The target was a pentapeptide repeat-containing protein from the Terrabacteria group.

Target sequence: MTKQDLSLSVFTNENYKNLRYTSSSFRNSMYDELEVNKSRFKNCNFNEGIFKNIEAICNCKFTTCGFNNCIFEDVHFYKNQFKDSTFVNTPFDQSVFNSTLFQNAMFDSNLIRSVKWTDIIFKNVSFKNVEIEGTTFKDVKFKNCEFKNVIITNSTMSQKLMNELQKQDVTLENIDTSI

Starting minibinder sequence: MKIDWEEYYERNRKHILAAAKDPEKLRRIKAFIEKVLKDDITEEGKRVLKLLIELIDELLRRQ

Computed backbone of the complex, before any changes:
Amino acid sequence: MTKQDLSLSVFTNENYKNLRYTSSSFRNSMYDELEVNKSRFKNCNFNEGIFKNIEAICNCKFTTCGFNNCIFEDVHFYKNQFKDSTFVNTPFDQSVFNSTLFQNAMFDSNLIRSVKWTDIIFKNVSFKNVEIEGTTFKDVKFKNCEFKNVIITNSTMSQKLMNELQKQDVTLENIDTSI
Amino acid sequence: MKIDWEEYYERNRKHILAAAKDPEKLRRIKAFIEKVLKDDITEEGKRVLKLLIELIDELLRRQ
């Protein structure tokens, strides 16, 4: 599907599989109680999206996609790739990321709360003005990443990761390193 | 890119009807449509969105 306008839409009660969208708009849409599997999105606009109560987004690839001014709450991501994509002014709450790659991505002006990161690679990613609270970093790697004005509180990570982040423009407070 | 409001109505009407016995989901969909009414949309779009709200309100009254 190419150059489709699916903005302002409700997506719910579906198990979407094998979707292929290029240069399409999903702007200001609602995603509620659904699954997306084995799908590919290239140059798509997801800005102003409301993603809530999503059982699984699994084996998906997002390339050159915008997720700006979104809300993610209770969203489960497994085995995904986000490449050349942006997350500006986009809070994450009570969400799970597993076995996922972020490459050449940008996180700017985000609040991340009660999130679980497991087996995540951030490669060539910029984090600017990001607050992270109550979040678990398990088997998380940062490769060639930039940090500016990042605050992490009440979170859990390995001592090795904490040592690496202490060398960055990251403020760490109340960190549990028992993992 | 231009929204086909007839297709939009039929697609979203199906989702609303599928949630007919789920008042919390109906309320979430209604809140979203009310947010969309504040967007830069055509008069045709506003009429369609209001019809969807009327459908939701009717379903909520049947609870």

All structures and binding changes described here were computed for each variant, and none was measured.

The first step put glutamate in place of the binder's Arg28, a helix 2 residue that formed salt bridges with the target's Asp32 and Glu33. Predicted binding was stronger, and the variant became the running best. Glu28 gave up those bridges and lay near the like-charged Asp32, so its own contacts did not explain the gain. Elsewhere, the binder's Ile3 and His15 gained packing, while its Lys25 and Lys35 lost some contact.

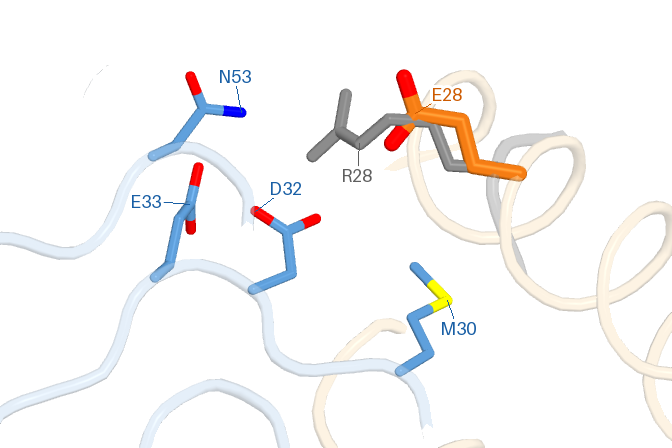
Glutamate in place of Arg28 near the target's Asp32 and Glu33, with the old side chain gray, the new one orange and target residues blue. Each close-up shows one of several predicted models, with close polar atoms joined by dashes; the description keeps to bonds found in a majority of the models.

Step 2 combined glutamate in place of Lys2, which grazed the target's Asp5, with valine in place of Ile16, which had no lasting target contact. The variant ranked better, and both mutations were kept. Neither position changed its contacts, leaving the cause unclear.

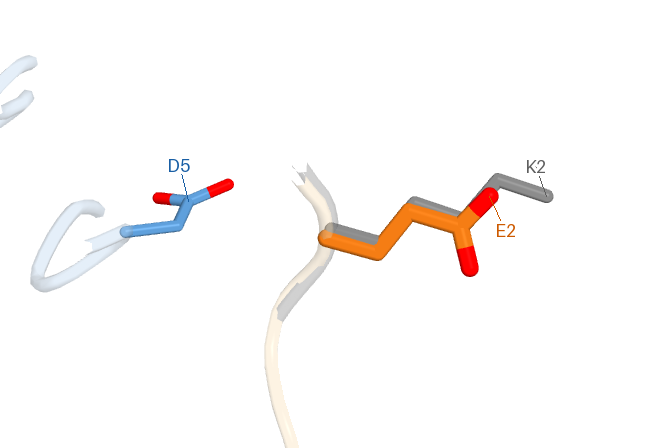
Glutamate in place of Lys2, beside the target's Asp5.

In step 3, leucine went in place of Asn12, a helix 1 residue that lay against the target's Ser9 and hydrogen-bonded to the backbone of its Val10. The modelled interface deteriorated sharply, with no reliable placement of the binder, and the mutation was dropped. Leucine's side chain cannot hydrogen-bond, which suggested that the link to this target strand was an important anchor.

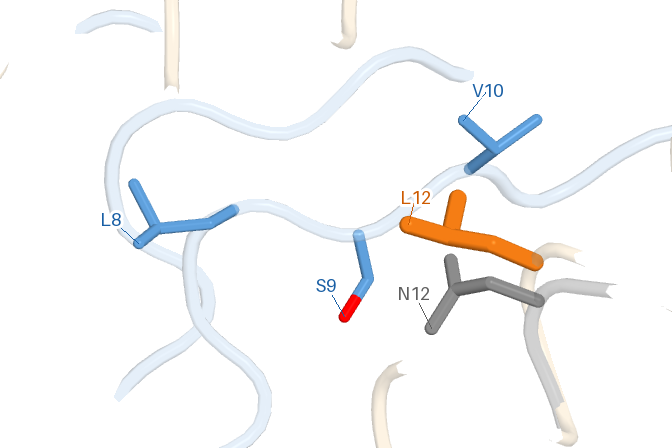
Leucine in place of Asn12, overlaid on the earlier pose near the target's Ser9 and Val10.

Step 4 tested tyrosine in place of Ile33, a helix 2 residue without consistent target contact. It ranked worse and was discarded. The ring reached the target's Val10, but its bulk may have disturbed the surrounding packing.

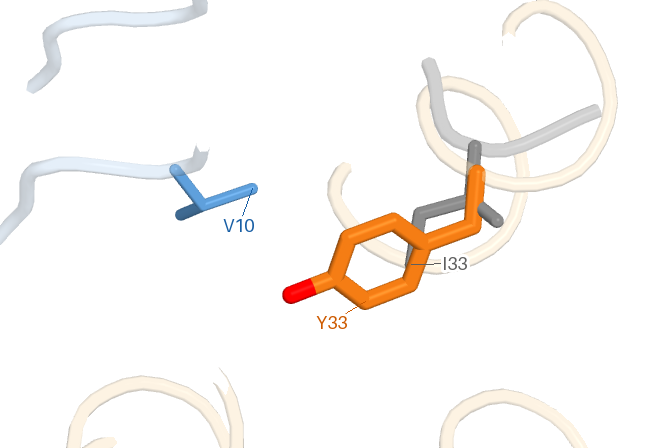
Tyrosine in place of Ile33, with the target's Val10.

Step 5 introduced alanine in place of His15 and glutamate in place of Asp39. His15 had touched the target's Val10, Phe11, Thr12 and Glu14, hydrogen-bonding to Thr12. The loop residue Asp39 had contacted the target's Leu8, forming a salt bridge with its Arg27 and a hydrogen bond with its Asn28. The pair was expected to enhance affinity and was carried forward. Ala15 touched only Val10, Glu39 kept the polar contacts, and the binder's Ala18 now met the target's Asn13. A smaller residue at position 15 may have let helix 1 settle closer.

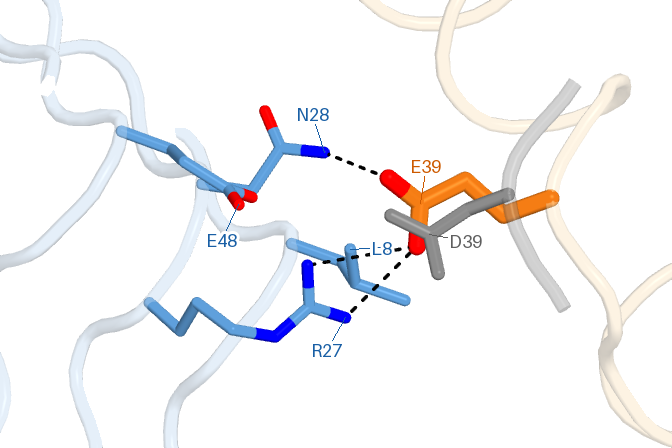
Glutamate in place of Asp39, among the target's Leu8, Arg27, Asn28 and Glu48.

Step 6 placed glutamate in place of Lys25, which formed a salt bridge from helix 2 to the target's Glu33. Predicted binding was far weaker, and lysine was retained. No dependable pose emerged, probably because attraction to the target's acidic Asp32 and Glu33 had turned into repulsion.

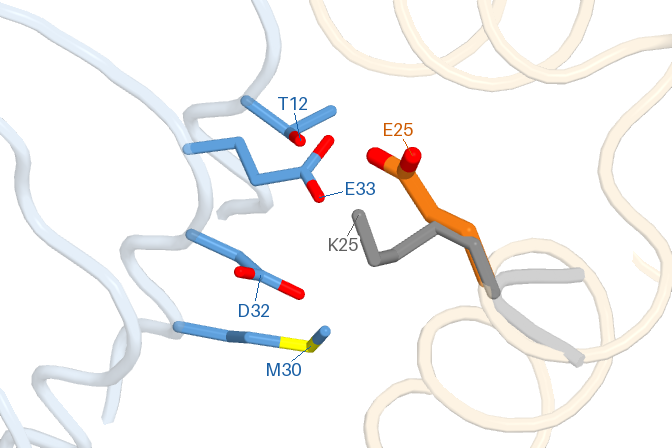
Glutamate in place of Lys25, overlaid on the earlier pose near the target's Asp32 and Glu33.

Step 7 paired arginine in place of Glu2, at the edge of the target's Asp5, with glutamate in place of Ile29, which rested on the target's Val10 and Met30. The variant ranked far worse, could not be docked with confidence and was rejected. A charge against those hydrophobic residues was a plausible cause, though the mutations were not separated.

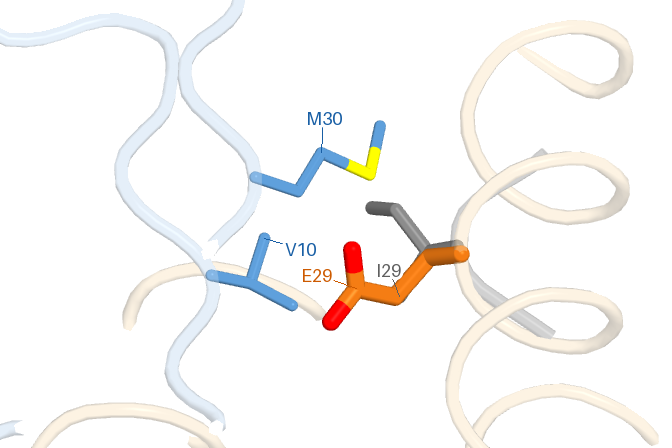
Glutamate in place of Ile29, overlaid on the earlier pose with the target's Val10 and Met30.

Step 8 restored aspartate in place of Glu39, which bonded to the target's Arg27 and Asn28 near its Glu48. Predicted binding was essentially unchanged, and the running best kept glutamate. Aspartate made the same bonds, so either acid seemed adequate. This pointed to Ala15 as the main source of the gain in step 5.

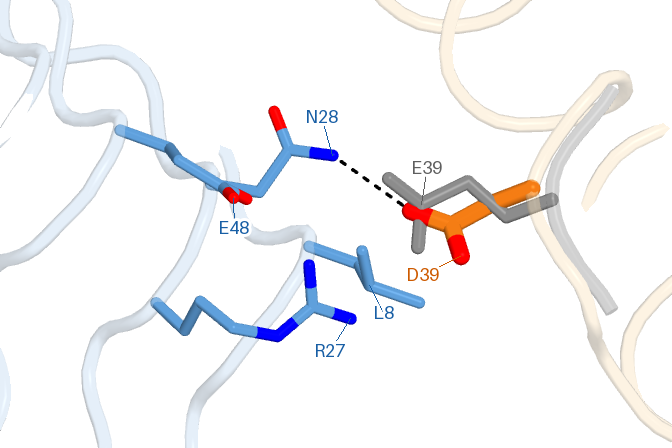
Aspartate in place of Glu39, with the target's Arg27, Asn28 and Glu48.

In step 9, serine went in place of Ala18, a helix 1 residue touching the target's Asn13. The modelled interface improved, and this variant became the running best. Ser18 kept the contact and hydrogen-bonded to Asn13 through both side chain and backbone. A small hydroxyl group apparently suited the neighboring amide.

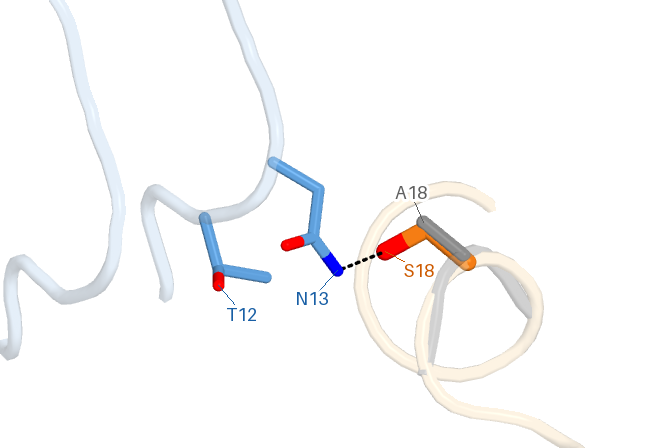
Serine in place of Ala18, beside the target's Thr12 and Asn13.

Step 10 combined glutamate in place of Phe32 with arginine in place of Glu39. From helix 2, Phe32 covered the target's Leu8 to Val10 and Asn28 to Met30, while Glu39 paired with the target's Arg27. The mutations were expected to reduce affinity greatly and were not kept. The binder's position became uncertain, and either change could have been responsible: one put a charge on a partly hydrophobic patch, and the other opposed Arg27 with a like charge.

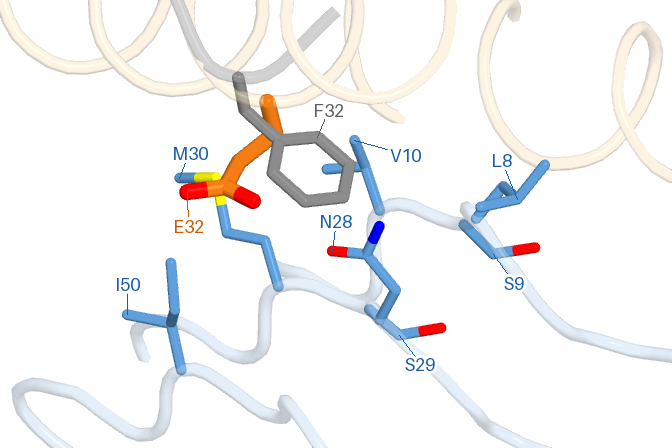
Glutamate in place of Phe32, overlaid on the earlier pose near the target's Leu8, Val10 and Met30.

Step 11 put histidine in place of both Ile3, which lay on the target's Asp5 and Leu8, and Lys35, which hydrogen-bonded to the target's Asn28. Predicted binding was weaker, so the running best stood. His35 preserved its bond, whereas His3 traded Leu8 for hydrogen bonds to the target's Ser7, and the binder's Met1 lost some packing. The polar contacts may not have compensated for the lost hydrophobic one.

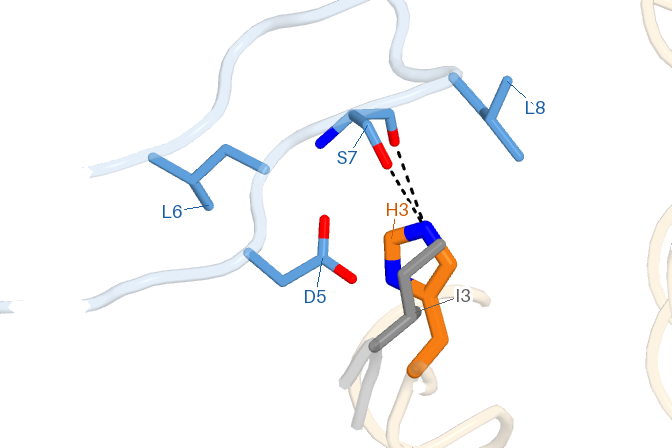
Histidine in place of Ile3, with the target's Asp5, Ser7 and Leu8.

Step 12 tested aspartate in place of Glu7, which brushed the target's Leu6, and proline in place of Phe32, the ring over the target's Val10 and Met30. The modelled interface deteriorated severely, yielding no trustworthy pose, and both were dropped. Proline was the likelier cause, since it removed the ring and tends to break helices.

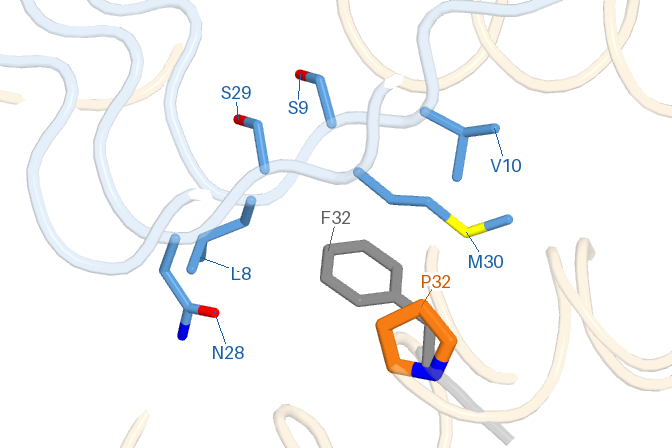
Proline in place of Phe32, overlaid on the earlier pose near the target's Leu8, Val10 and Met30.

Step 13 introduced proline in place of Ile29, which contacted the target's Val10 and Met30, and methionine in place of Glu39, the partner of the target's Arg27. This variant ranked far worse and was set aside. Its pose was unresolved, which could reflect a distorted helix 2, the missing salt bridge or both.

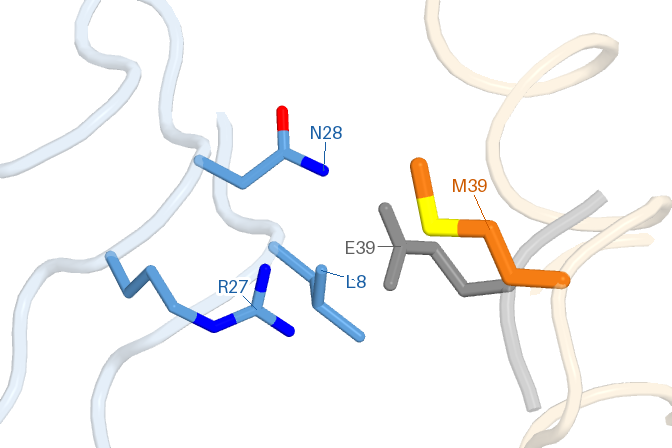
Methionine in place of Glu39, overlaid on the earlier pose near the target's Arg27 and Asn28.

Step 14 combined alanine in place of Ser18, which hydrogen-bonded to the target's Asn13, with methionine in place of Phe32, which spanned the patch around the target's Val10. Predicted binding was much weaker, no reliable pose was found, and neither mutation was adopted. Ala18 had been tolerated before step 9, which implicated Met32. A flexible hydrophobic chain apparently could not replace the broad, flat ring.

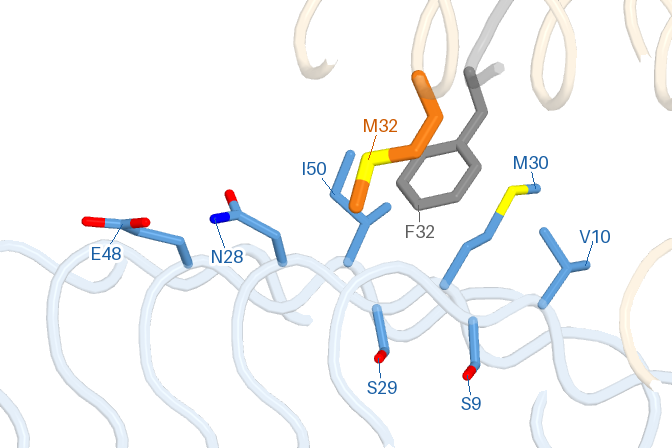
Methionine in place of Phe32, near the target's Val10, Asn28 and Met30.

In step 15, arginine went in place of Ile3, next to the target's Asp5 and Leu8, and histidine in place of Ser18, bonded to the target's Asn13. The pair was expected to reduce affinity substantially and was rejected. Arg3 gained a salt bridge to Asp5 and hydrogen bonds to the target's Ser7 but left Leu8, while His18 touched Asn13 without bonding to it. Either loss may have outweighed the new contacts.

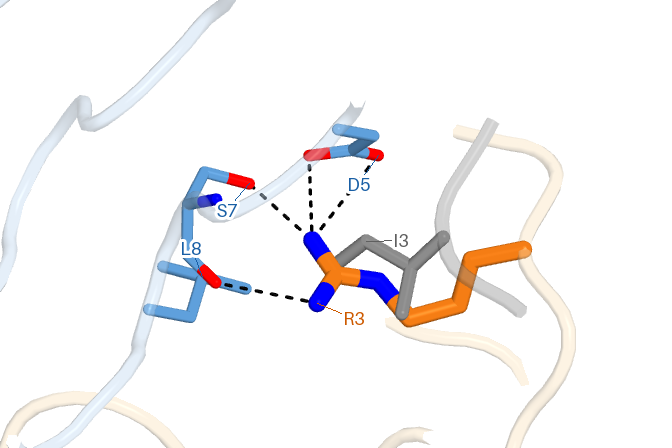
Arginine in place of Ile3, with the target's Asp5, Ser7 and Leu8.

Step 16 paired tyrosine in place of Ile3, again at the target's Asp5 and Leu8, with phenylalanine in place of Lys35, bonded to the target's Asn28. It ranked far worse, leaving the running best unchanged. Tyr3 hydrogen-bonded to the backbone of the target's Ser7 but lost Leu8, and Phe35 only skimmed Asn28. The binder's Met1 also lost packing, suggesting a displaced N-terminus.

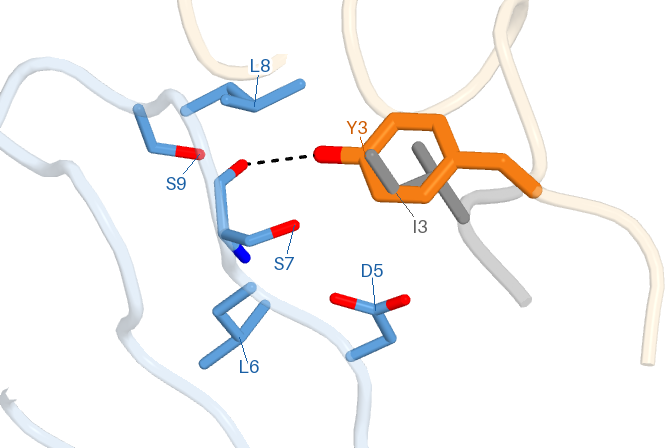
Tyrosine in place of Ile3, along the target's Asp5 to Ser9.

Step 17 put serine in place of Tyr8, a helix 1 residue that lay against the target's Leu8 and Ser9 and hydrogen-bonded to the Leu8 backbone. Predicted binding stayed about the same, and tyrosine was retained. Ser8 made no persistent target contact, so the ring seemed dispensable, perhaps offset by the binder's Arg11 newly touching the target's Phe11.

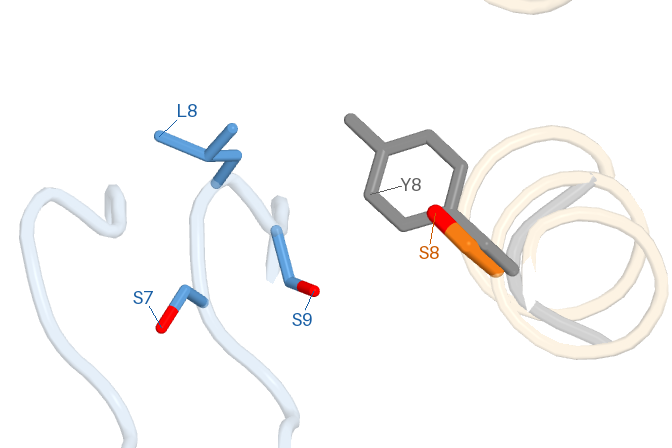
Serine in place of Tyr8, near the target's Ser7, Leu8 and Ser9.

Step 18 combined tyrosine in place of Ile3, the neighbor of the target's Asp5 and Leu8, with arginine in place of Lys14, which formed a salt bridge with the target's Glu14. The modelled interface deteriorated greatly, and both mutations were discarded. Arg14 did not maintain the bridge, Tyr3 again left Leu8, and the binder's Met1 lost packing. The resemblance to step 16 cast suspicion on Tyr3, although it was never tested alone.

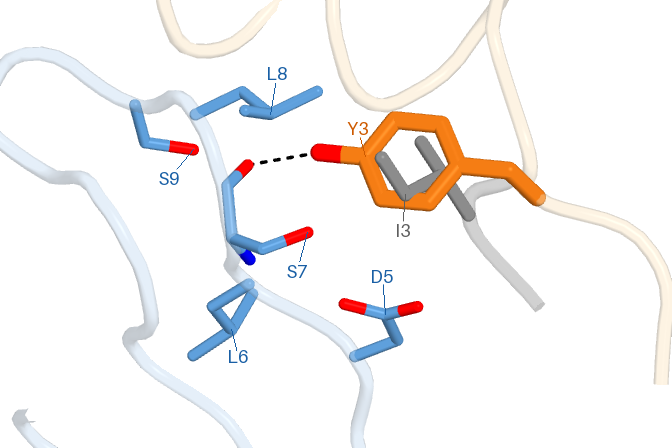
Tyrosine in place of Ile3, with the target's Asp5, Ser7 and Leu8.

The best design overall came from step 9 and ranked far better than the start, with a confidently predicted interface. It carried the mutations to Glu2, Ala15, Val16, Ser18, Glu28 and Glu39.

Final sequence: MEIDWEEYYERNRKAVLSAAKDPEKLREIKAFIEKVLKEDITEEGKRVLKLLIELIDELLRRQ

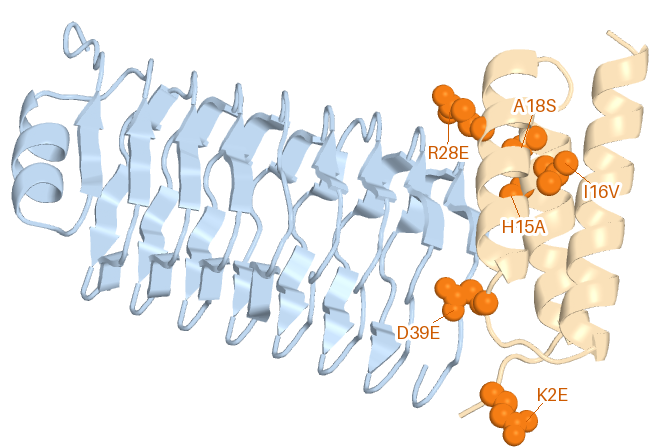
The final complex, with the target pale blue, the binder pale orange and side chains that differ from the start as orange spheres.

Overall, the predictions favored hydrophobic cover for the target's Leu8, Val10 and Met30, supplied by the binder's Phe32, Ile29 and Ile3, although these were only changed alongside other positions. Around that patch, they favored the binder's Asn12 for bonding to the target's Val10 backbone, a positive residue at binder position 25 facing the target's Asp32 and Glu33, and either acid at binder position 39 facing the target's Arg27. Small residues suited binder positions 15 and 18, with serine at 18 bonding to the target's Asn13. At binder position 28, glutamate was preferred to arginine despite the acidic surroundings.

The predictions disfavored leucine at binder position 12, an acid at 25 and tyrosine at 33. They also went against variants with proline or an acid at 29 or 32, methionine at 32, or a residue at 3 that gave up the target's Leu8 for polar contacts.